Side-chain changes in a nanobody modelled against a bacterial monooxygenase family protein

The target is an antibiotic biosynthesis monooxygenase family protein from Pseudomonadota: MDETSPVERQLAAEAAPAVLINLLTLDGADKARFPEAWTGDARFMRRQPGIIPTQLHRAIGESPTCLNHALWESTGTFRAAFTHPEFTARLSAYPSTAVASLHLFQQVAANGICAG

The starting binder is a nanobody of 121 residues: QVQLQESGGGLVQAGGSLRLSCAASGRGFSYFLQGWYRQAPGKERELVATILSDGDTNYADSVRGRFTIARDNAKNTVYLQMNSLNPEDTAVYYCNALASGIGSNPYRLYWGQGTQVTVSS

This is the structural model for those sequences.
């Protein structure tokens, strides 16, 4: 039985480049605090080796969902940034209702559609 | 739902040691990152130590060399061994976990209720 999460398995794999997709959901009164918490994390992340600039997106309408999309030079550079003590210290700034759905992807080529 | 329960806090003289435990309840969860934080009166909650599911650890500079975080996967418990305690270590200690359901990707941050550590001079 595999007791590790998909993200842990992805972080152990070697892949370059890696695309991070992170959908985040907030609840109730906590919605207003998310942009501030994310901004602090983004400032840290922009200084880290291997990141290509990220963009936070808000869902259209009343949905409480946000999207963080980022390109990293490798799974290794993302792992180093994501586990950095300065980043993990910021976890206390996230509201208890925050739910994240994050995965790492590789681009693929589809002939005549996208280069990969 | 994950519930985290801290234990092992108490009163200790400076130079002493304590071992905190954080037992996680709930089956069918995967724990990506677990940690210990502390909050002294009048101060913000601050990081003490973290441990990843693969065993990688990180420590705040103020505790490096004195505190050790470890995880027992069979017991689903994270420990904080605190040695060479000084009065500045006095705080409520909280454990946390970033966890998701197995076969599910949504991660959520869970906090314990805290355990008091008091170091007398």
């Amino acid at each position: 039985m595999d007791e590790t999460s998909p993200v842990e398995r992805q972080l152990a794999a070697e892949a370059a480049p890696a695309v991070l997709i992170n959908l985040l959901t907030l609840d109730g009164a906590d919605k207003a605090r998310f942009p501030e918490a994310w901004t602090g994390d983004a400032r840290f992340m922009r200084r880290q080796p291997g990141i290509i600039p990220t963009q936070l997106h808000r869902a259209i309408g009343e949905s409480p969902t946000c999207l963080n999309h980022a390109l990293w030079e490798s799974t290794g550079t993302f792992r180093a940034a994501f586990t950095h003590p300065e980043f993990t210290a910021r976890l206390s700034a996230y509201p208890s209702t925050a739910v994240a759905s994050l995965h790492l992807f590789q681009q693929v080529a589809a002939n005549g559609i996208c280069a990969g | 739902q994950v519930q985290l329960q801290e234990s092992g806090g108490g009163l200790v003289q400076a130079g002493g040691s304590l071992r905190l435990s954080c037992a996680a309840s709930g089956r069918g969860f995967s724990y990506f990152l677990q940690g210990w934080y502390r909050q002294a009166p009048g101060k913000e909650r601050e990081l003490v130590a973290t441990i990843l599911s693969d065993g990688d650890t990180n420590y705040a500079d103020s505790v490096r060399g004195r505190f050790t975080i470890a995880r027992d996967n069979a017991k689903n418990t994270v420990y904080l061994q605190m040695n060479s305690l000084n009065p500045e270590d006095t705080a409520v200690y909280y454990c946390n976990a970033l966890a998701s359901g197995i076969g599910s990707n949504p991660y959520r941050l869970y906090w314990g209720q805290g355990t008091q550590v008091t170091v007398s001079s």

The site comprises the target's N-terminal residues E3 to L11, a helical stretch from R79 to S92, and a loop leading into a strand at V99 to H103. At the start, the binder's CDR1 meets the N-terminal segment, its CDR2 and framework lie along the helical stretch, and its CDR3 runs beside the strand. Numbering is sequential along each chain, with no antibody scheme applied, and residues belong to the binder unless assigned to the target. All structures and binding outcomes here come from computation, not experiment. Each mutant is built on, and compared with, the current lead, initially the starting design.

The mutant F32Q, S100W, N105G is predicted to bind far worse and cannot be placed reliably on the target. It replaces the CDR1 ring lying against target E8, L11 and F82, adds bulk near target S5, and removes the side chain that hydrogen-bonds to target H103. Any of these could be responsible.

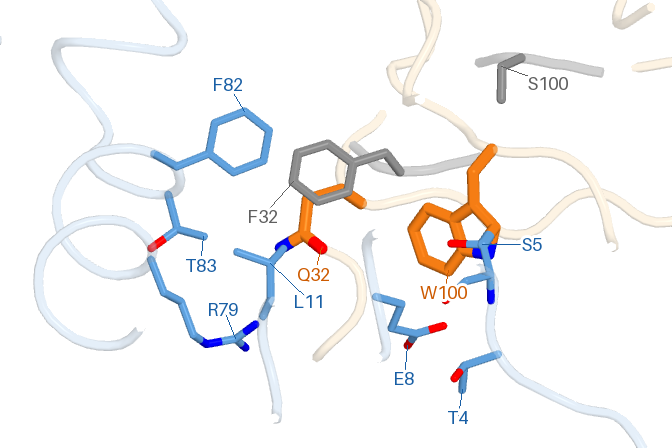
F32Q and S100W near target S5, E8, L11 and F82, with old side chains gray, new ones orange and target residues blue. In every panel, a dashed line is a polar contact in that particular model; the text counts only contacts that most of the models share.

With L33M, D56T and Y107I, the ranking is essentially unchanged, and the lead stays. M33 remains marginal to the interface, and T56 gives up a salt bridge to target R79. I107 loses hydrogen bonds to target S5 and A100 but lies against target V7 and L102, so nonpolar contact may offset the polar losses.

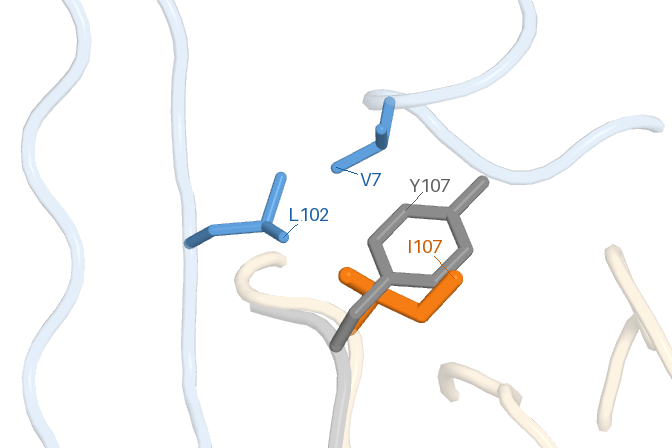
Y107I beside target V7 and L102, with the old binder laid onto the new pose.

R108F, in CDR3, is predicted to bind better and becomes the current lead. The arginine's hydrogen bond to the backbone of target S96 disappears, while phenylalanine keeps the contact with target V99. Nearby, L109 and W111 gain hydrogen bonds to the backbone of target A98 and Y94, although S30 loses hold of target S5. The ring may suit the nonpolar valine and let CDR3 settle along the strand.

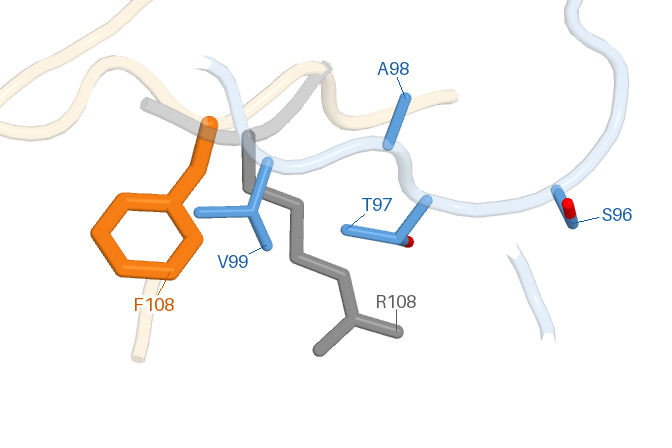
R108F with target S96 to V99.

Combining S100G, G103P and F108Y gives a large predicted loss, with no dependable pose. Glycine loosens CDR3, proline restricts it near target T4 to P6, and tyrosine adds a hydroxyl to the ring beside target V99. An altered loop shape is a plausible cause.

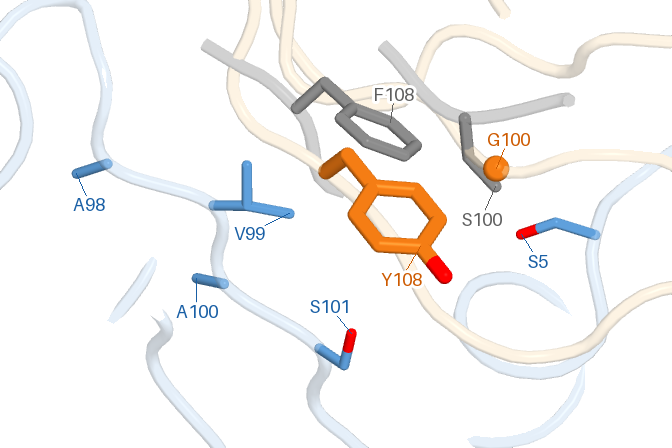
F108Y and S100G near target S5 and A98 to S101.

The mutant D54N, S100G, Y107F ranks lower. Neutral N54 loses the salt bridge to target R79, while G100, like the serine, only grazes target S5. F107 adds contacts with target E8 and L11, but its backbone hydrogen bond moves from target A100 to L102, and the new bonds from L109 and W111 vanish. The extra packing apparently fails to cover these losses.

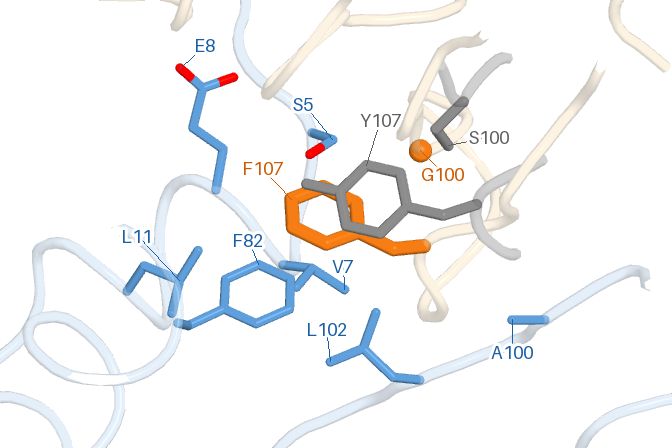
Y107F and S100G with target S5, V7, E8, L11, F82, A100 and L102.

Q34M alone is predicted to destabilize the complex. Neither side chain makes a lasting contact with the target, yet L109 and W111 again lose their hydrogen bonds to its backbone. The effect of this CDR1 position is presumably indirect.

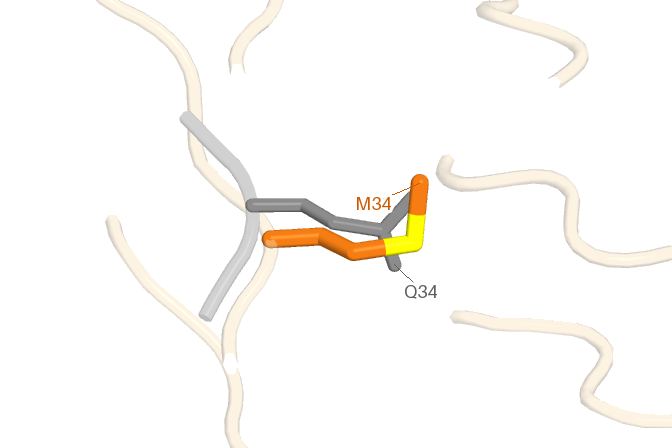
Q34M, with no target residue close enough to be drawn.

Y31M, L52Q and G103R together make binding much less likely, by the model, and no trustworthy complex emerges. Y31 was only peripheral to target E8, but L52 rested against target T83. Making that CDR2 contact polar, or crowding the target's N-terminus with arginine, could explain the result.

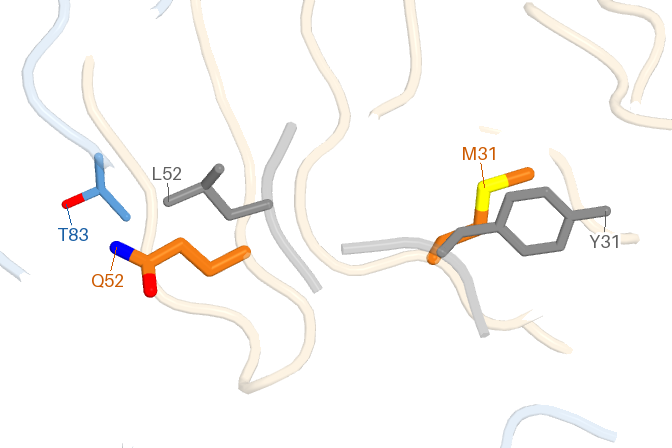
L52Q and Y31M, shown with target T83.

The mutant T57A, S100A, F108K ranks higher and is carried forward. Neither alanine contacts the target steadily, and K108 retains the contact with target V99, presumably through its aliphatic stem. F32, T50 and L52 gain packing against target V7, T88 and R79, respectively, while L33 leaves target T88 and R45 leaves target S92. The binder seems to shift slightly, and no single mutation can be credited.

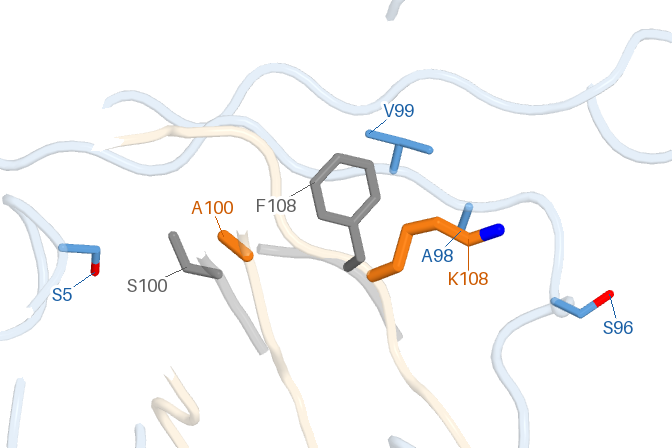
F108K and S100A near target S5, S96, A98 and V99.

A large predicted loss follows S30G, N58Q and Y107F. G30 cannot keep the serine's hydrogen bond to target E8, and the longer Q58 touches target P85 but no longer T83. F107 keeps the backbone bond to target A100 and finds nonpolar contacts, but lacks the hydroxyl to bond with target S5. Several small losses may add up.

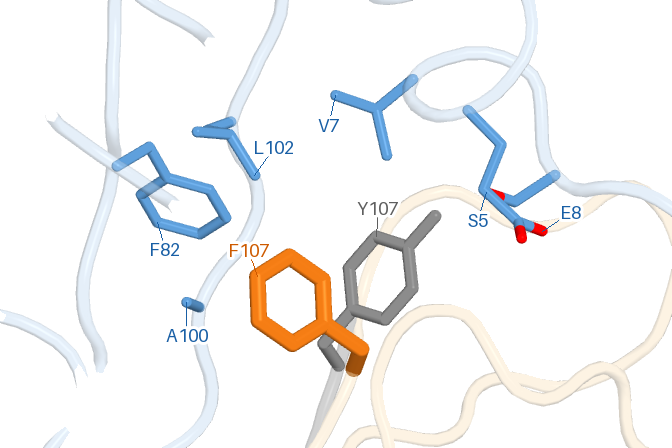
Y107F among target S5, V7, E8, F82, A100 and L102.

The mutant I102Y, Y107L, K108L is predicted to bind much worse. The new CDR3 side chains still reach target E3, V7 and V99, respectively, and L107 adds target F82. The hydrogen bond from position 107 to target S5 goes, as does that from N105 to the backbone of target L102, but such modest changes hardly explain so large a drop.

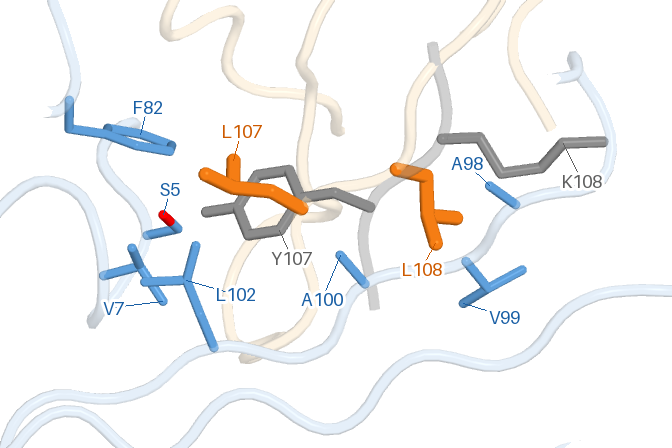
Y107L and K108L with target S5, V7, F82, V99 and A100.

Y107V by itself leaves predicted binding about level and is not adopted. Valine gives up the contacts with target S5 and V7 but preserves the backbone hydrogen bond to target A100. N105 loses its bond to target L102, while G103 gains one to target T4 and R45 returns to target S92. The tyrosine ring thus appears dispensable in this lead.

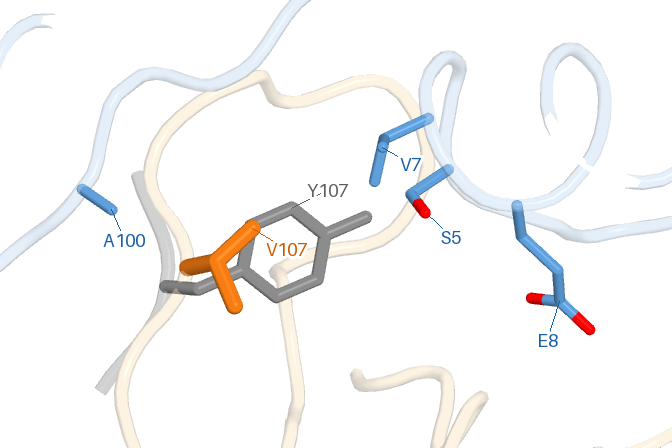
Y107V near target S5, V7, E8 and A100.

F32R, S53N and D56Q rank far lower, leaving the binder without a credible placement. Arginine replaces a ring nestled among target V7, E8, L11 and F82, asparagine enlarges a residue close to target E8, and glutamine removes a charge paired with target R79. Since an earlier mutant tolerated losing D56, suspicion falls more on the charge introduced into the largely nonpolar patch.

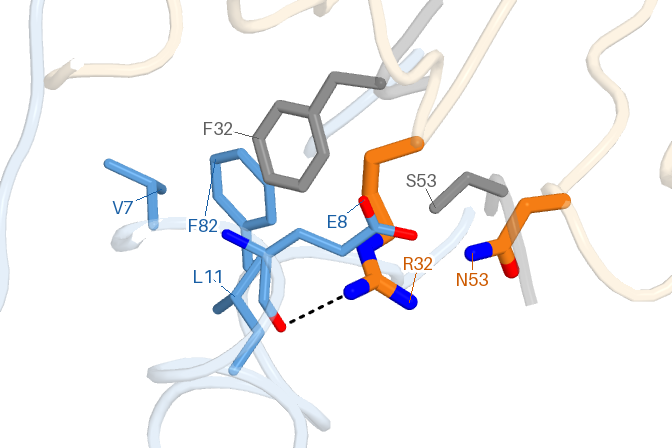
F32R and S53N with target V7, E8, L11 and F82.

For D54E, N58Q and L109M, the model predicts far weaker binding and settles on no reliable pose. Each mutation keeps the general chemistry but lengthens a side chain already in contact: D54 with target R79, N58 with target T83 and P85, and L109 with target L91. Reach may matter as much as chemical class.

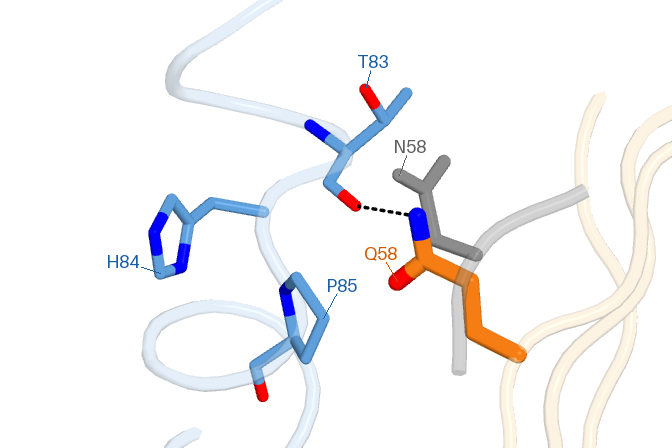
N58Q beside target T83, H84 and P85.

L33V is predicted to destabilize the complex severely, and the pose becomes uncertain. In the current lead, this CDR1 leucine lies against target F82. The shorter, β-branched valine may fall short of that ring or distort the loop, which would fit the earlier tolerance of the longer, unbranched methionine.

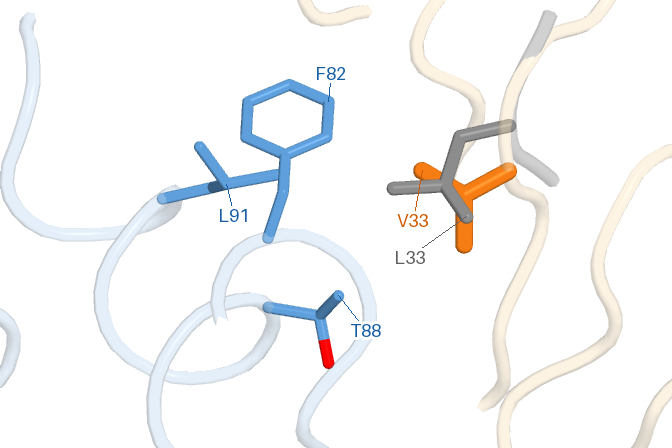
L33V with target F82, T88 and L91.

S104T makes no appreciable difference to the ranking, so serine stays. Both side chains only brush target P6, and the added methyl group seems to have little to engage at this edge of CDR3.

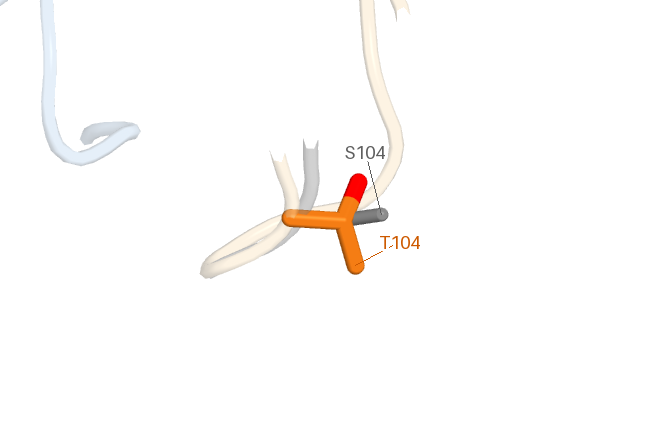
S104T, with no target residue near enough to be shown.

The mutant S30T, D54N, N105S is much less likely to bind, by the model. T30 trades the hydrogen bond to target E8 for contact with target E3 and T4, and N54 again loses target R79. The shorter S105 forfeits the asparagine's hydrogen bonds to target L102 and H103. All three CDRs thus shed polar anchors, which probably accounts for the loss.

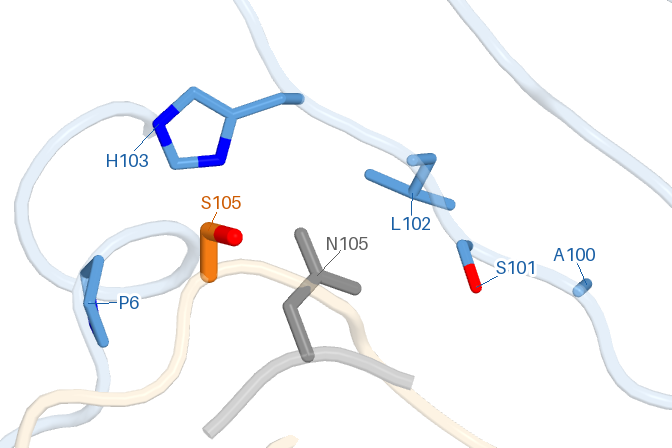
N105S beside target P6 and A100 to H103.

F29Y, Q34M and L98A produce a predicted gain, and this mutant takes over as the current lead. None of the new side chains holds a steady target contact, and L98 had only skimmed target F82. Elsewhere, S30 and G103 gain hydrogen bonds to target S5 and T4, and Y107 shifts its packing from target V7 to A100, suggesting that the loops are repositioned. Q34M ranked lower alone on an earlier lead, so its effect either depends on context or is outweighed here.

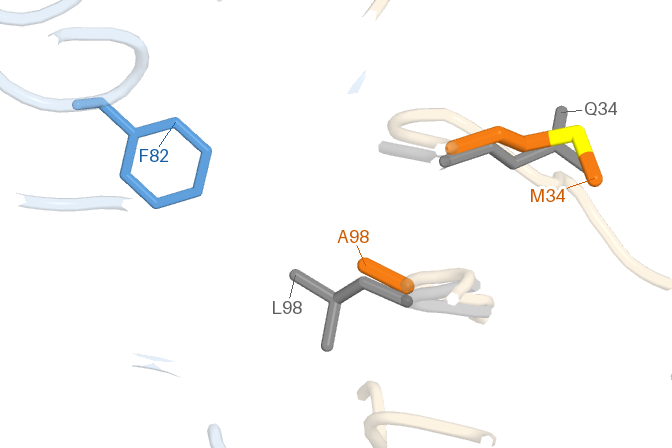
L98A and Q34M, shown with target F82.

With S30L, D56Q and I102R, the design ranks far lower and has no well-defined pose. Leucine cannot reproduce the hydrogen bonds from S30 to target S5 and E8, and glutamine cannot form a salt bridge with target R79. Arginine might in principle pair with target E3, which I102 touched, but no net benefit appears.

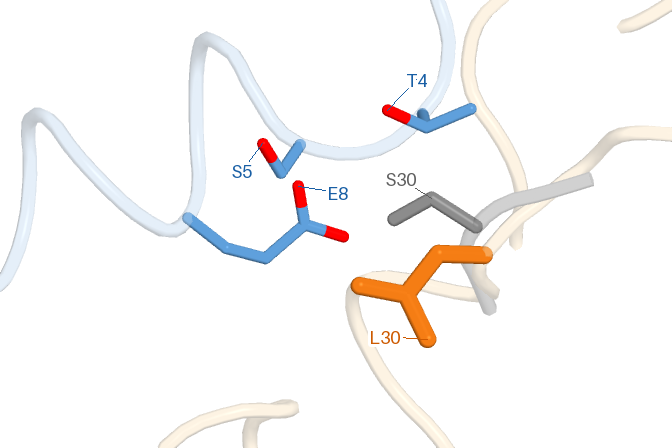
S30L near target T4, S5 and E8.

Y59F, Y107D and K108M are predicted to bind far worse, again without a convincing pose. Y59 was marginal to target P85, and methionine could plausibly cover target V99 as lysine did. The likeliest cause is the aspartate, which puts a charge where tyrosine lay against nonpolar target A100, though it is not tested alone.

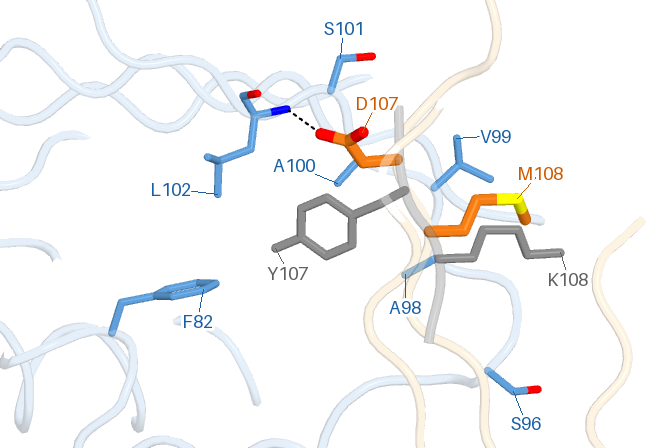
Y107D and K108M with target F82, S96 and A98 to L102.

The best design overall carries F29Y, Q34M, T57A, L98A, S100A and R108K. It ranks far above the start, and its predicted interface is moderately confident. Its sequence is: QVQLQESGGGLVQAGGSLRLSCAASGRGYSYFLMGWYRQAPGKERELVATILSDGDANYADSVRGRFTIARDNAKNTVYLQMNSLNPEDTAVYYCNAAAAGIGSNPYKLYWGQGTQVTVSS

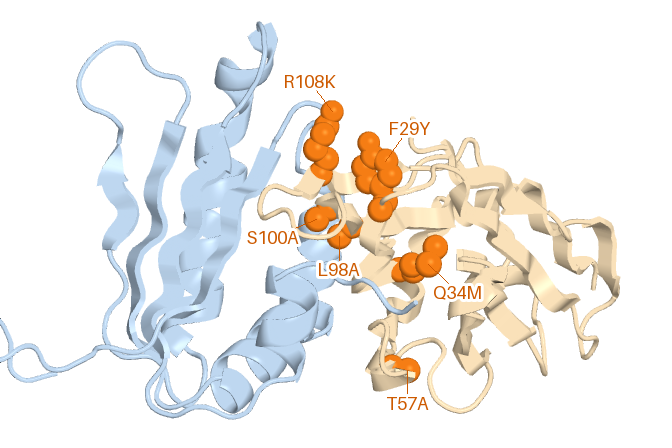
The whole final complex, with the target pale blue, the binder pale orange and side chains that differ from the start as orange spheres.

For this target, the predictions favor a hydrophobic centre in CDR1, with aromatic F32 against target V7, L11 and F82 and a side chain of leucine's reach at 33. Around it they favor short polar residues: S30 and S53 for target E8, aspartates for target R79 (D54 seemingly more important than D56), N58 beside target T83 and P85, and N105 at the strand. Y37, R45, L47, L52, L109 and W111 cover the target's helical stretch. In CDR3, position 107 can pair with the backbone of target A100 as either tyrosine or valine, and position 108 accepts a ring or a lysine stem over target V99. Smaller side chains at 57, 98 and 100 accompany predicted gains, though only in combination.

The predictions most directly disfavor valine at 33. They also argue against polar or charged residues at 32, aspartate at 107, replacing G103, and neutralizing or lengthening D54, but these cautions rest on mutants with several simultaneous changes.